The target is the antirestriction protein ArdA from an unclassified Butyrivibrio.

Target sequence: MRKHKIKAIINPLEGIILDDKKILLGMSKSEVISLLGNADIWENCYYYFDSDLAIDFDESDKVQFIDFLGGKNGCIEPYIYGMAAFDSNADDLVEVLKSHNNDRIDYDESGYAYNINEISIGISRESTPEGVQRDIEEMKADGEYDQDYVDSELELARHWATIGMGSPNYYG

Starting binder: MPFEDMTPEEQRHRFHRFGDLLRELRRLEFRLEEKSGDMTPTERERLEERFERVKDRFEEEFGEDFDELLRMLR

Folding the sequences together gives this model.
């Protein structure tokens, strides 16, 4: 059974468009509820669509961060700068994001996560090419090499699993 | 580098990443506890593996600073 995907457009520093609804940074909780309905709520964060969308609020209860958590296989297909954030090759997305940030990455968590300050975008993934190479070397040392595992991990490394957008200066 | 030795900019990145990973862990825990009846065994196994990866990533990056970062969130 194939799930119907919802298309979203990320407009950095402004908000998102989801099913022709605009969810903006700075919206109140009641405005979000009027657009998306009642949320599953956990620790001041609103979750929608089987928790594939999260909306976080600042100390004034205004939207400060919108996070797509479902990856390639989730309910939502977000686009940024015309590029599919999850379906595109991971390196291609990074190059587009860097081009809006003076060709820099402002935070690098060993390739698992990047933050891009000028556009307040954070991305993360479950595997990295370097991590897969380490796994290959361990499997060879143990004599238990598994090609299907390697292929699956490389696929995870080629696609971002989350993308989030914050208010101006969210990351710095 | 310990959290308290970072610049304010570095601390901001770390604090937000700590929050991001904590949200991811809680999302995955919620799905495994509340939505597992809607999953195939393969889907559940993949989600369990993702949970362990995120947890290991979290402990590697934030384990030494966990209690301090958690207090800052509260």
């Amino acid at each position: 059974m194939r799930k119907h995907k919802i298309k979203a457009i990320i407009n950095p520093l402004e908000g998102i468009i989801l099913d022709d609804k605009k969810i903006l940074l700075g919206m109140s909780k009641s405005e979000v509820i009027s657009l998306l309905g009642n949320a599953d709520i956990w620790e001041n964060c609103y979750y929608y669509f089987d928790s594939d969308l999260a909306i976080d609020f600042d100390e004034s209860d205004k939207v400060q961060f919108i996070d797509f958590l479902g990856g390639k296989n989730g309910c939502i297909e977000p686009y940024i700068y015309g590029m599919a954030a999850f379906d595109s090759n991971a390196d291609d997305l990074v190059e587009v994001l860097k081009s809006h940030n003076n060709d820099r990455i402002d935070y690098d968590e060993s390739g698992y996560a990047y933050n891009i300050n000028e556009i307040s975008i954070g991305i993360s993934r479950e595997s990295t090419p370097e991590g897969v190479q380490r796994d290959i070397e361990e499997m060879k040392a143990d004599g238990e090499y598994d090609q299907d595992y390697v292929d699956s991990e490389l696929e995870l490394a080629r696609h971002w699993a989350t993308i989030g957008m914050g208010s101006p200066n969210y990351y710095g | 580098m310990p959290f308290e030795d970072m610049t304010p900019e570095e601390q901001r990145h770390r604090f937000h990443r700590f929050g991001d990973l904590l949200r991811e862990l809680r999302r995955l825990e919620f799905r495994l506890e509340e939505k597992s009846g809607d999953m195939t065994p393969t889907e559940r196994e993949r989600l369990e593996e993702r949970f362990e990866r995120v947890k290991d990533r979290f402990e590697e990056e934030f384990g030494e600073d966990f209690d301090e970062l958690l207090r800052m969130l509260r």

Every structure and effect described here is a computed prediction, and none has been confirmed by experiment.

## Round 1: Position 35

What happens when K35R exchanges one positive side chain for another in a binder loop? The edit is predicted to weaken binding, so the starting design remains the current lead. Arg35 forms the same salt bridge with the target's Asp50 that Lys35 does. Farther away, binder Arg12 loses its packing on target Tyr171, and binder His13 on target Asp106 and Asn115. The local chemistry does not explain the result, though those distant losses may contribute.

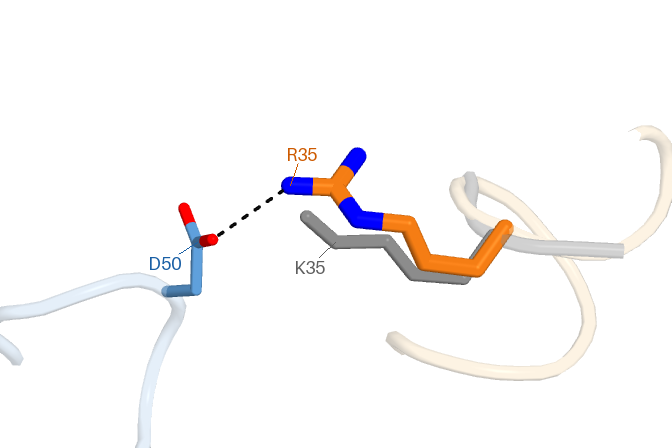
K35R beside target Asp50, with the old side chain in gray, the new one in orange and target residues in blue. Dashes in these pictures mark polar contacts in a single prediction; a bond that most other predictions lack is treated as absent in the text.

## Round 2: Positions 12, 26, 31 and 62

How does the binder fare with R12Q/R26D/R31D/F62L? Predicted affinity decreases, and the set is dropped. The binder shifts on the target. Gln12 lacks the arginine's hydrogen bond to the backbone of target Asn169 and its packing on Tyr171, and only grazes Glu59. Position 26 moves from target Trp42 to Tyr47, while Asp31 and Leu62 make no lasting contact. Replacing three arginines, two with acids, plausibly suits this acidic target poorly, but no single edit can be blamed.

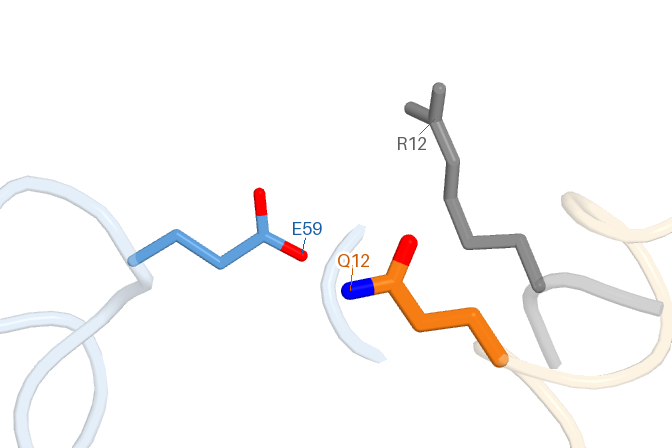
R12Q near target Glu59, with the old binder laid onto the new pose.

## Round 3: Positions 9, 12, 30 and 57

What about E9M/R12K/F30I/R57K? The predicted effect is strongly negative, and the current lead stays. The variant cannot be placed reliably on the target, so its contacts are unknown. In the starting binder, Glu9 and Phe30 are peripheral, Arg12 holds target Asn169 and Tyr171, and Arg57 pairs with target Glu109 and lies against Tyr112. Lysine keeps the charge but lacks arginine's flat, hydrogen-bonding tip, which is one possible cause among several.

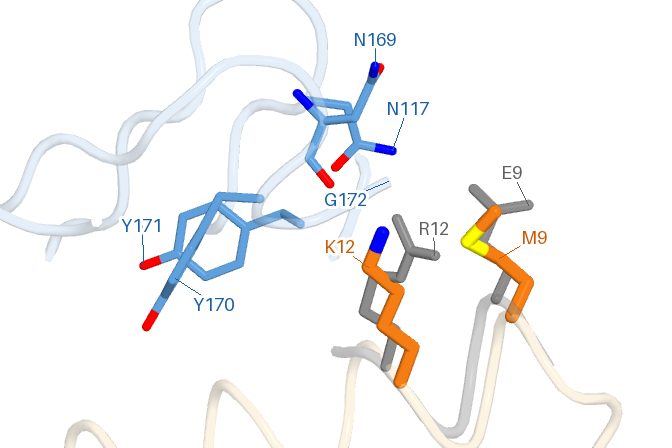
R12K and E9M laid onto the earlier design's pose, near target Asn117, Asn169, Tyr170 and Tyr171.

## Round 4: Positions 27 and 30

What does R27H/F30L do along the binder's first helix? The pair is predicted to strengthen binding and becomes the current lead. His27 gives up the arginine's salt bridge with target Asp52 but packs against that residue, keeps the backbone hydrogen bonds to Ser51 and Leu69, and bonds further with Ser51. Leu30 rests on target Tyr47 and Ser51, whereas phenylalanine only brushed the surface. Both smaller side chains appear to fit more closely, though their contributions cannot be separated.

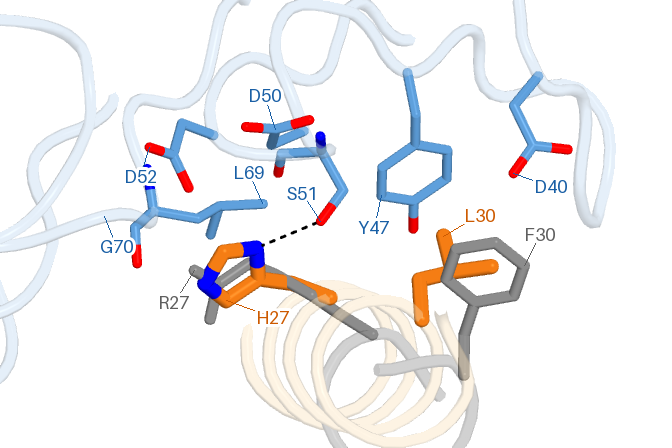
R27H and F30L with target Tyr47, Ser51, Asp52 and Leu69.

## Round 5: Position 53

Can R53L put a hydrophobic residue in place of a charge on the second helix? This is predicted to destabilize the complex severely, and arginine stays. Binder Arg53 lies against target Glu126 and forms a salt bridge with Glu153. Leucine holds on to neither, and distant backbone hydrogen bonds from binder Arg12 also disappear. This acidic patch seems to need a long, positive side chain.

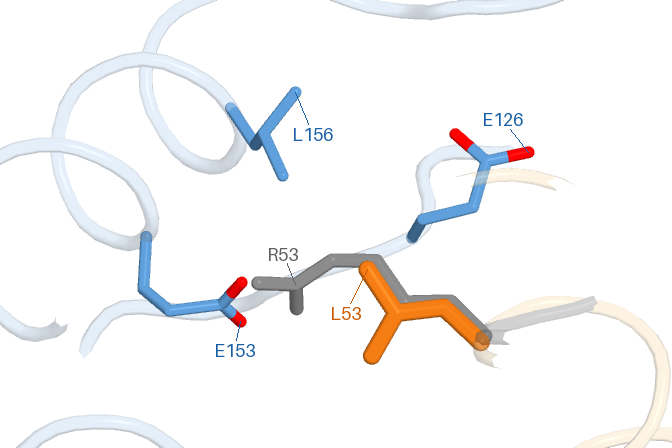
R53L with target Glu126, Glu153 and Leu156.

## Round 6: Positions 12, 13, 27 and 31

Where does R12K/H13V/H27R/R31K leave the design? The combination is expected to hurt and is set aside. Binder His13 packs among target Asp106, Tyr107, Asn115 and Tyr171, and hydrogen-bonds to Asn115, Asn117 and the Tyr171 backbone. Valine, with no polar side-chain atoms, keeps only the packing on Tyr107. Lys12 loses target Tyr170 and Tyr171, and Arg27 trades the added Ser51 bonds for its old Asp52 salt bridge. Lys31 gains a salt bridge with target Asp50, apparently too little to offset the losses.

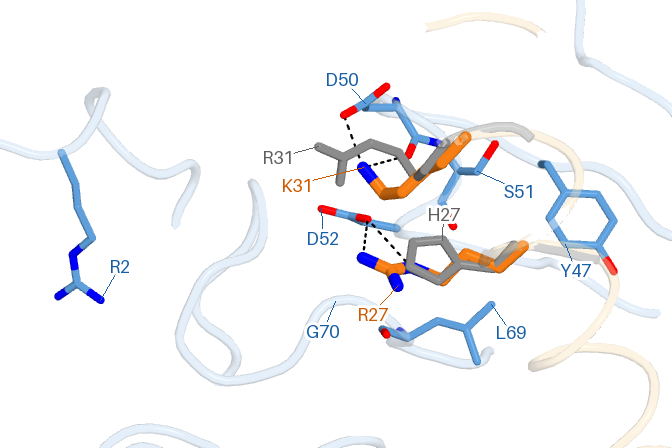
H27R and R31K with target Asp50, Ser51, Asp52 and Leu69.

## Round 7: Position 26

What follows when R26V shortens a side chain on the first helix? Predicted affinity increases, and this variant becomes the current lead. Arginine and valine both pack on the target's Trp42 and Tyr47. The arginine had no salt bridge here, so a compact hydrophobic group probably serves these rings without the cost of confining a long, charged chain. Elsewhere, binder Arg14 replaces Arg17 as the salt-bridge partner of target Glu109.

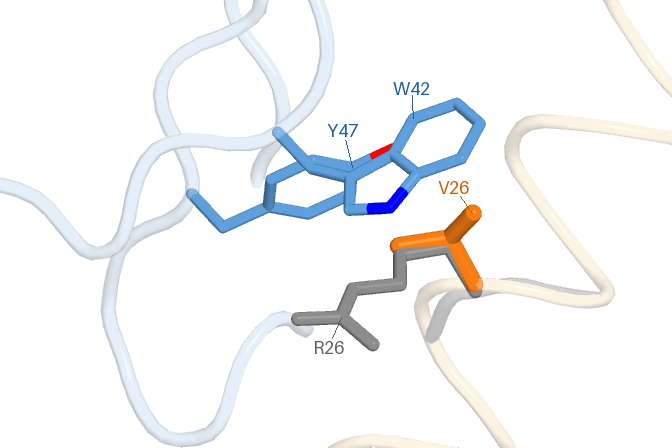
R26V with target Trp42 and Tyr47.

## Round 8: Position 34

Does reversing a loop charge with E34K matter? Predicted binding is essentially unchanged, so Glu34 stays. The binder's glutamate sits near the target's Asp50, a pairing of like charges. Lysine removes that pairing but finds no stable partner, which suggests that the repulsion costs little at this edge of the interface.

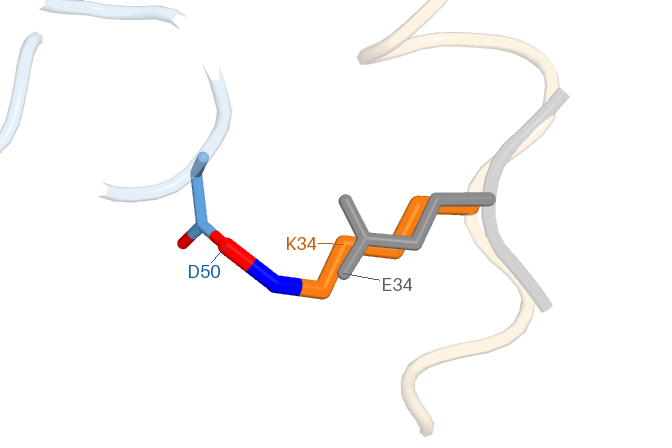
E34K near target Asp50.

## Round 9: Position 16

How does the first helix respond to H16K? The predicted effect is neutral, and the current lead keeps histidine. His16 hydrogen-bonds to target Tyr170 and packs against both Tyr170 and Tyr171. Lysine loses the hydrogen bonds but preserves the packing, while binder Asp20 gains a bond to Tyr171. Covering the tyrosines may matter more here than the particular bonds.

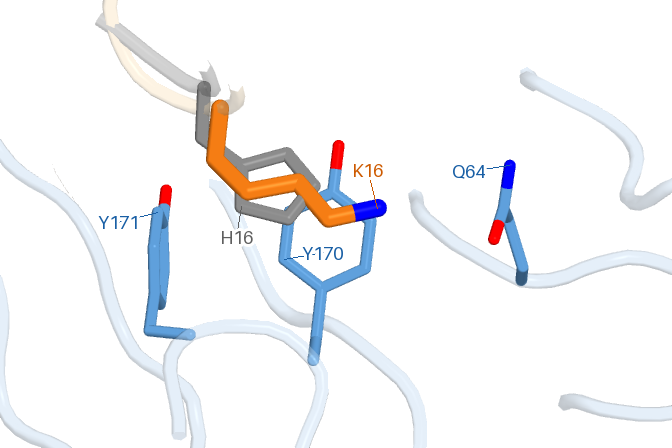
H16K with target Gln64, Tyr170 and Tyr171.

## Round 10: Position 54

What does one extra carbon, through V54L, do on the second helix? It is predicted to weaken binding and is not kept. Neither side chain touches the target consistently, so direct contacts offer no explanation. The binder's neighboring Arg53 loses its packing on target Leu156, and Arg46 on Asn73, so leucine may alter how the helix sits.

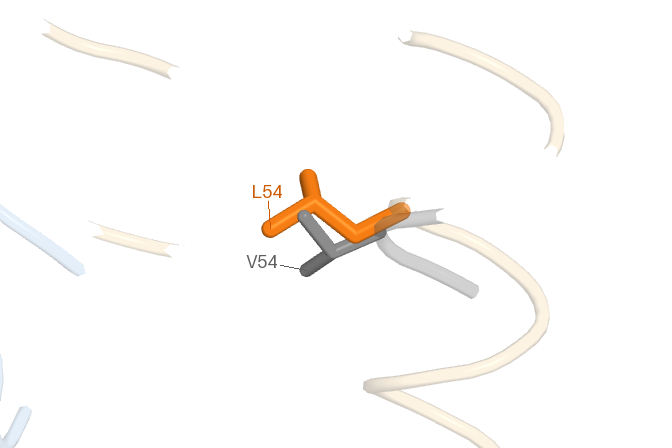
V54L, with no target residue close enough to be drawn.

## Round 11: Positions 12, 24, 28 and 37

What comes of R12H/E24L/L28F/G37D? Together these edits are predicted to stabilize the complex, and all pass into the current lead. Leu24 keeps the glutamate's contact with target Thr162 and adds Leu69, a natural partner for a hydrophobic side chain. His12 releases target Asn169 but retains the Tyr170 backbone bond and the Tyr171 packing. Phe28 only skims target Glu126, and Asp37 has no regular partner. Leu24 offers the most obvious explanation, but it is not tested alone.

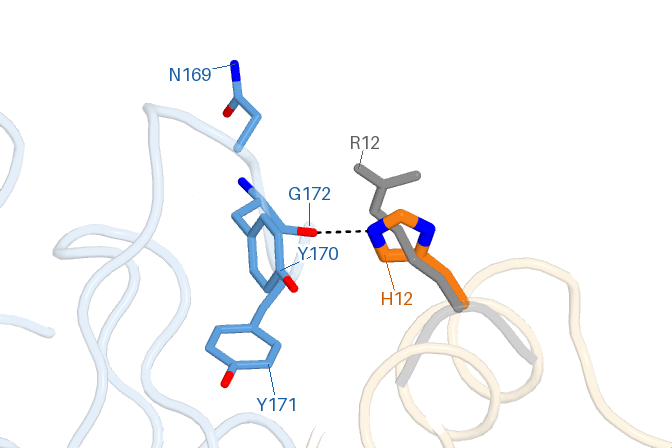
R12H with target Asn169, Tyr170, Tyr171 and Gly172.

## Round 12: Position 23

Can a ring stand in for arginine through R23F? Predicted affinity holds about level, and Arg23 remains. This binder arginine packs on target Cys45, Tyr47, Ala54 and Phe65 and forms salt bridges with Asp56 and Asp67. Phenylalanine forfeits the bridges but packs on Cys45, Asp56, Phe65 and Leu69. The site is partly acidic and partly hydrophobic, so the ring's packing seems to make up for the missing charge.

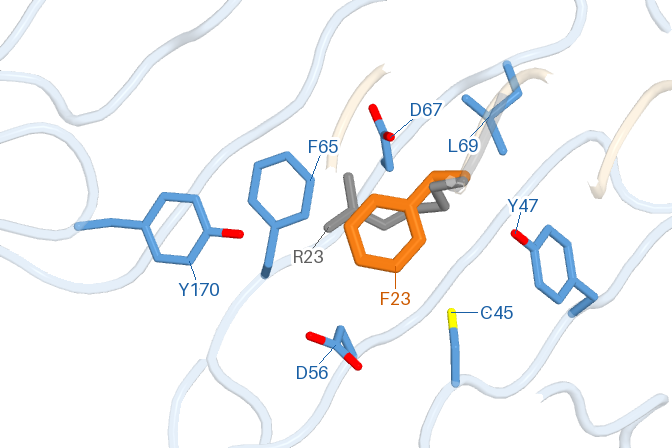
R23F with target Cys45, Tyr47, Asp56, Phe65, Asp67 and Leu69.

## Round 13: Position 35

What does K35R do in the current lead? This time it makes no appreciable predicted difference, and lysine stays. Neither residue now engages the target, since binder position 35 lost its salt bridge with target Asp50 in round 4. The contrast with round 1 shows that an edit's predicted effect can depend on the design around it.

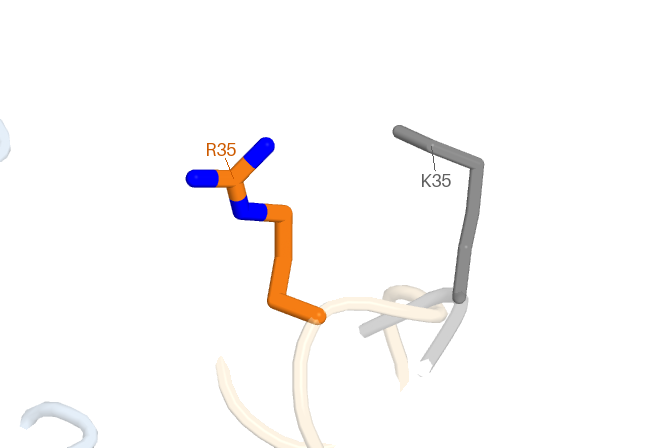
K35R with the old binder laid onto the new pose and no target residue close enough to be drawn.

## Round 14: Positions 16 and 23

What if H16W/R23A enlarges one side chain and shrinks another? Predicted affinity decreases sharply, and both edits are discarded. Trp16 keeps packing on target Tyr170 and Tyr171 and spreads onto Tyr107 and Asn115, while binder His13 loses its bonds to target Asn117 and Tyr171. Ala23 supplies neither arginine's salt bridges nor the packing that phenylalanine offered. An emptied site at 23 and crowding of His13 are both plausible causes.

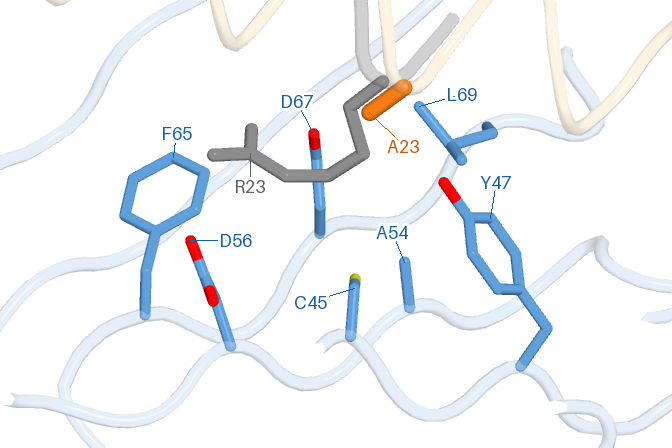
R23A with target Cys45, Tyr47, Ala54, Asp56, Phe65, Asp67 and Leu69.

## Round 15: Position 46

How much does R46Y change on the second helix? Binding is predicted to stay much the same, as does the current lead. Binder Arg46 has no consistent partner, and tyrosine only brushes the target's Leu156. The position is probably too peripheral for a ring to bury much surface.

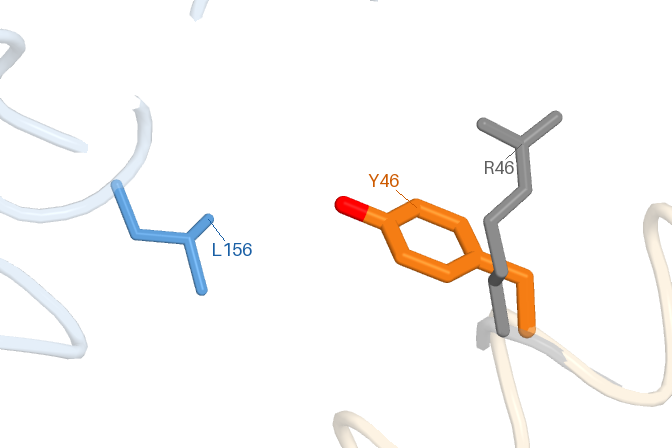
R46Y near target Leu156.

## Round 16: Positions 17 and 30

How does R17L/L30H play out along the first helix? The predicted effect is negative, so neither edit is carried forward. Binder Arg17 lies against target Tyr107 and Ala113, whereas leucine packs only on the charged Glu109, a poor chemical match. His30 keeps target Ser51 but loses the Tyr47 contact of Leu30. Each position gives up a tyrosine, and either loss could contribute.

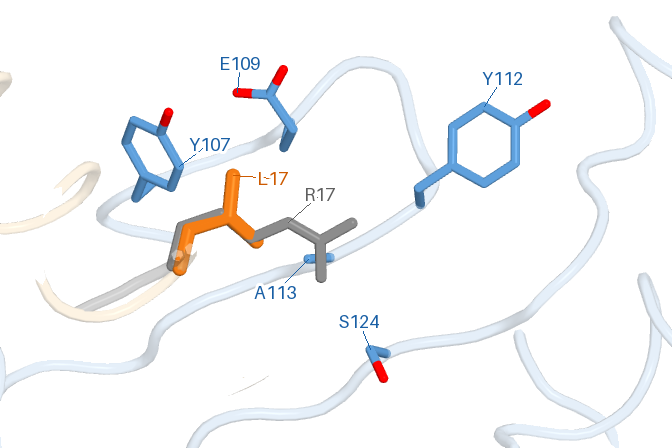
R17L with target Tyr107, Glu109, Tyr112 and Ala113.

## Round 17: Positions 46 and 61

What does R46Y/E61K bring to the second helix? It is expected neither to help nor to hurt, and the current lead stands. Lys61 turns a like-charge pairing with target Glu109 into a salt bridge and hydrogen-bonds to Tyr107, while Tyr46 bonds to target Ser152. Binder His13, however, loses packing on target Asp106 and Asn115 and its bond to Asn117. The gains and losses may cancel.

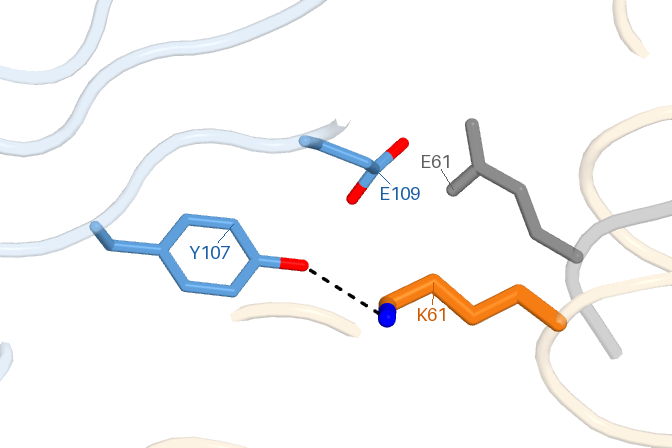
E61K with target Tyr107 and Glu109.

## What the predictions favor

The best design comes from round 11 and carries R12H/E24L/R26V/R27H/L28F/F30L/G37D. It is predicted to bind far more strongly than the starting design, with a confidently modelled interface.

Final binder: MPFEDMTPEEQHHRFHRFGDLLRLLVHFELRLEEKSDDMTPTERERLEERFERVKDRFEEEFGEDFDELLRMLR

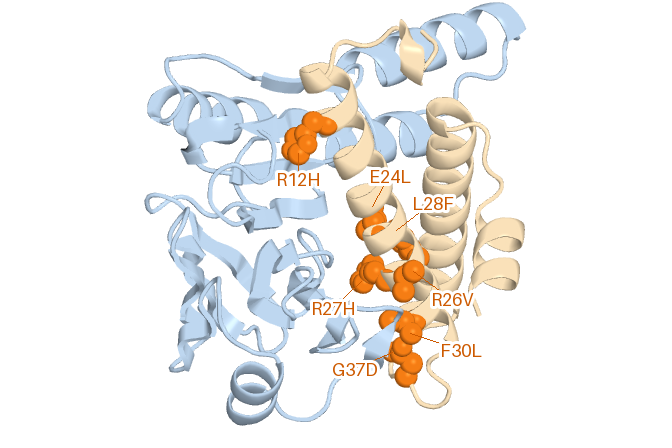
The final complex, with the target in pale blue, the binder in pale orange and the side chains that differ from the start as orange spheres.

The binder's first helix carries most of the interface. Near its start, the predictions favor His12, His13, His16 and Arg17 against the target's Tyr107, Tyr170 and Tyr171. His13 supplies hydrogen bonds as well as packing, while position 16 also tolerates lysine. Position 23 appears to need a large side chain, either arginine to pair with target Asp56 and Asp67 or phenylalanine to cover the hydrophobic surface beside them.

Farther along, the favored binder residues are hydrophobic Leu24, Val26 and Leu30 against target Leu69, Trp42 and Tyr47, with His27 bonding to the loop around Ser51. Only Val26 among these is tested alone. On the second helix, the predictions strongly favor arginine over leucine at 53, facing target Glu153, and prefer valine to leucine at 54.

They argue against removing the charge at binder position 53 and, less directly, against emptying position 23, disturbing His13 or replacing several arginines with acids. Relieving like-charge pairings at binder positions 34 and 61 brings no predicted gain in these rounds, so close packing on the first helix looks more valuable than added charge at the edges.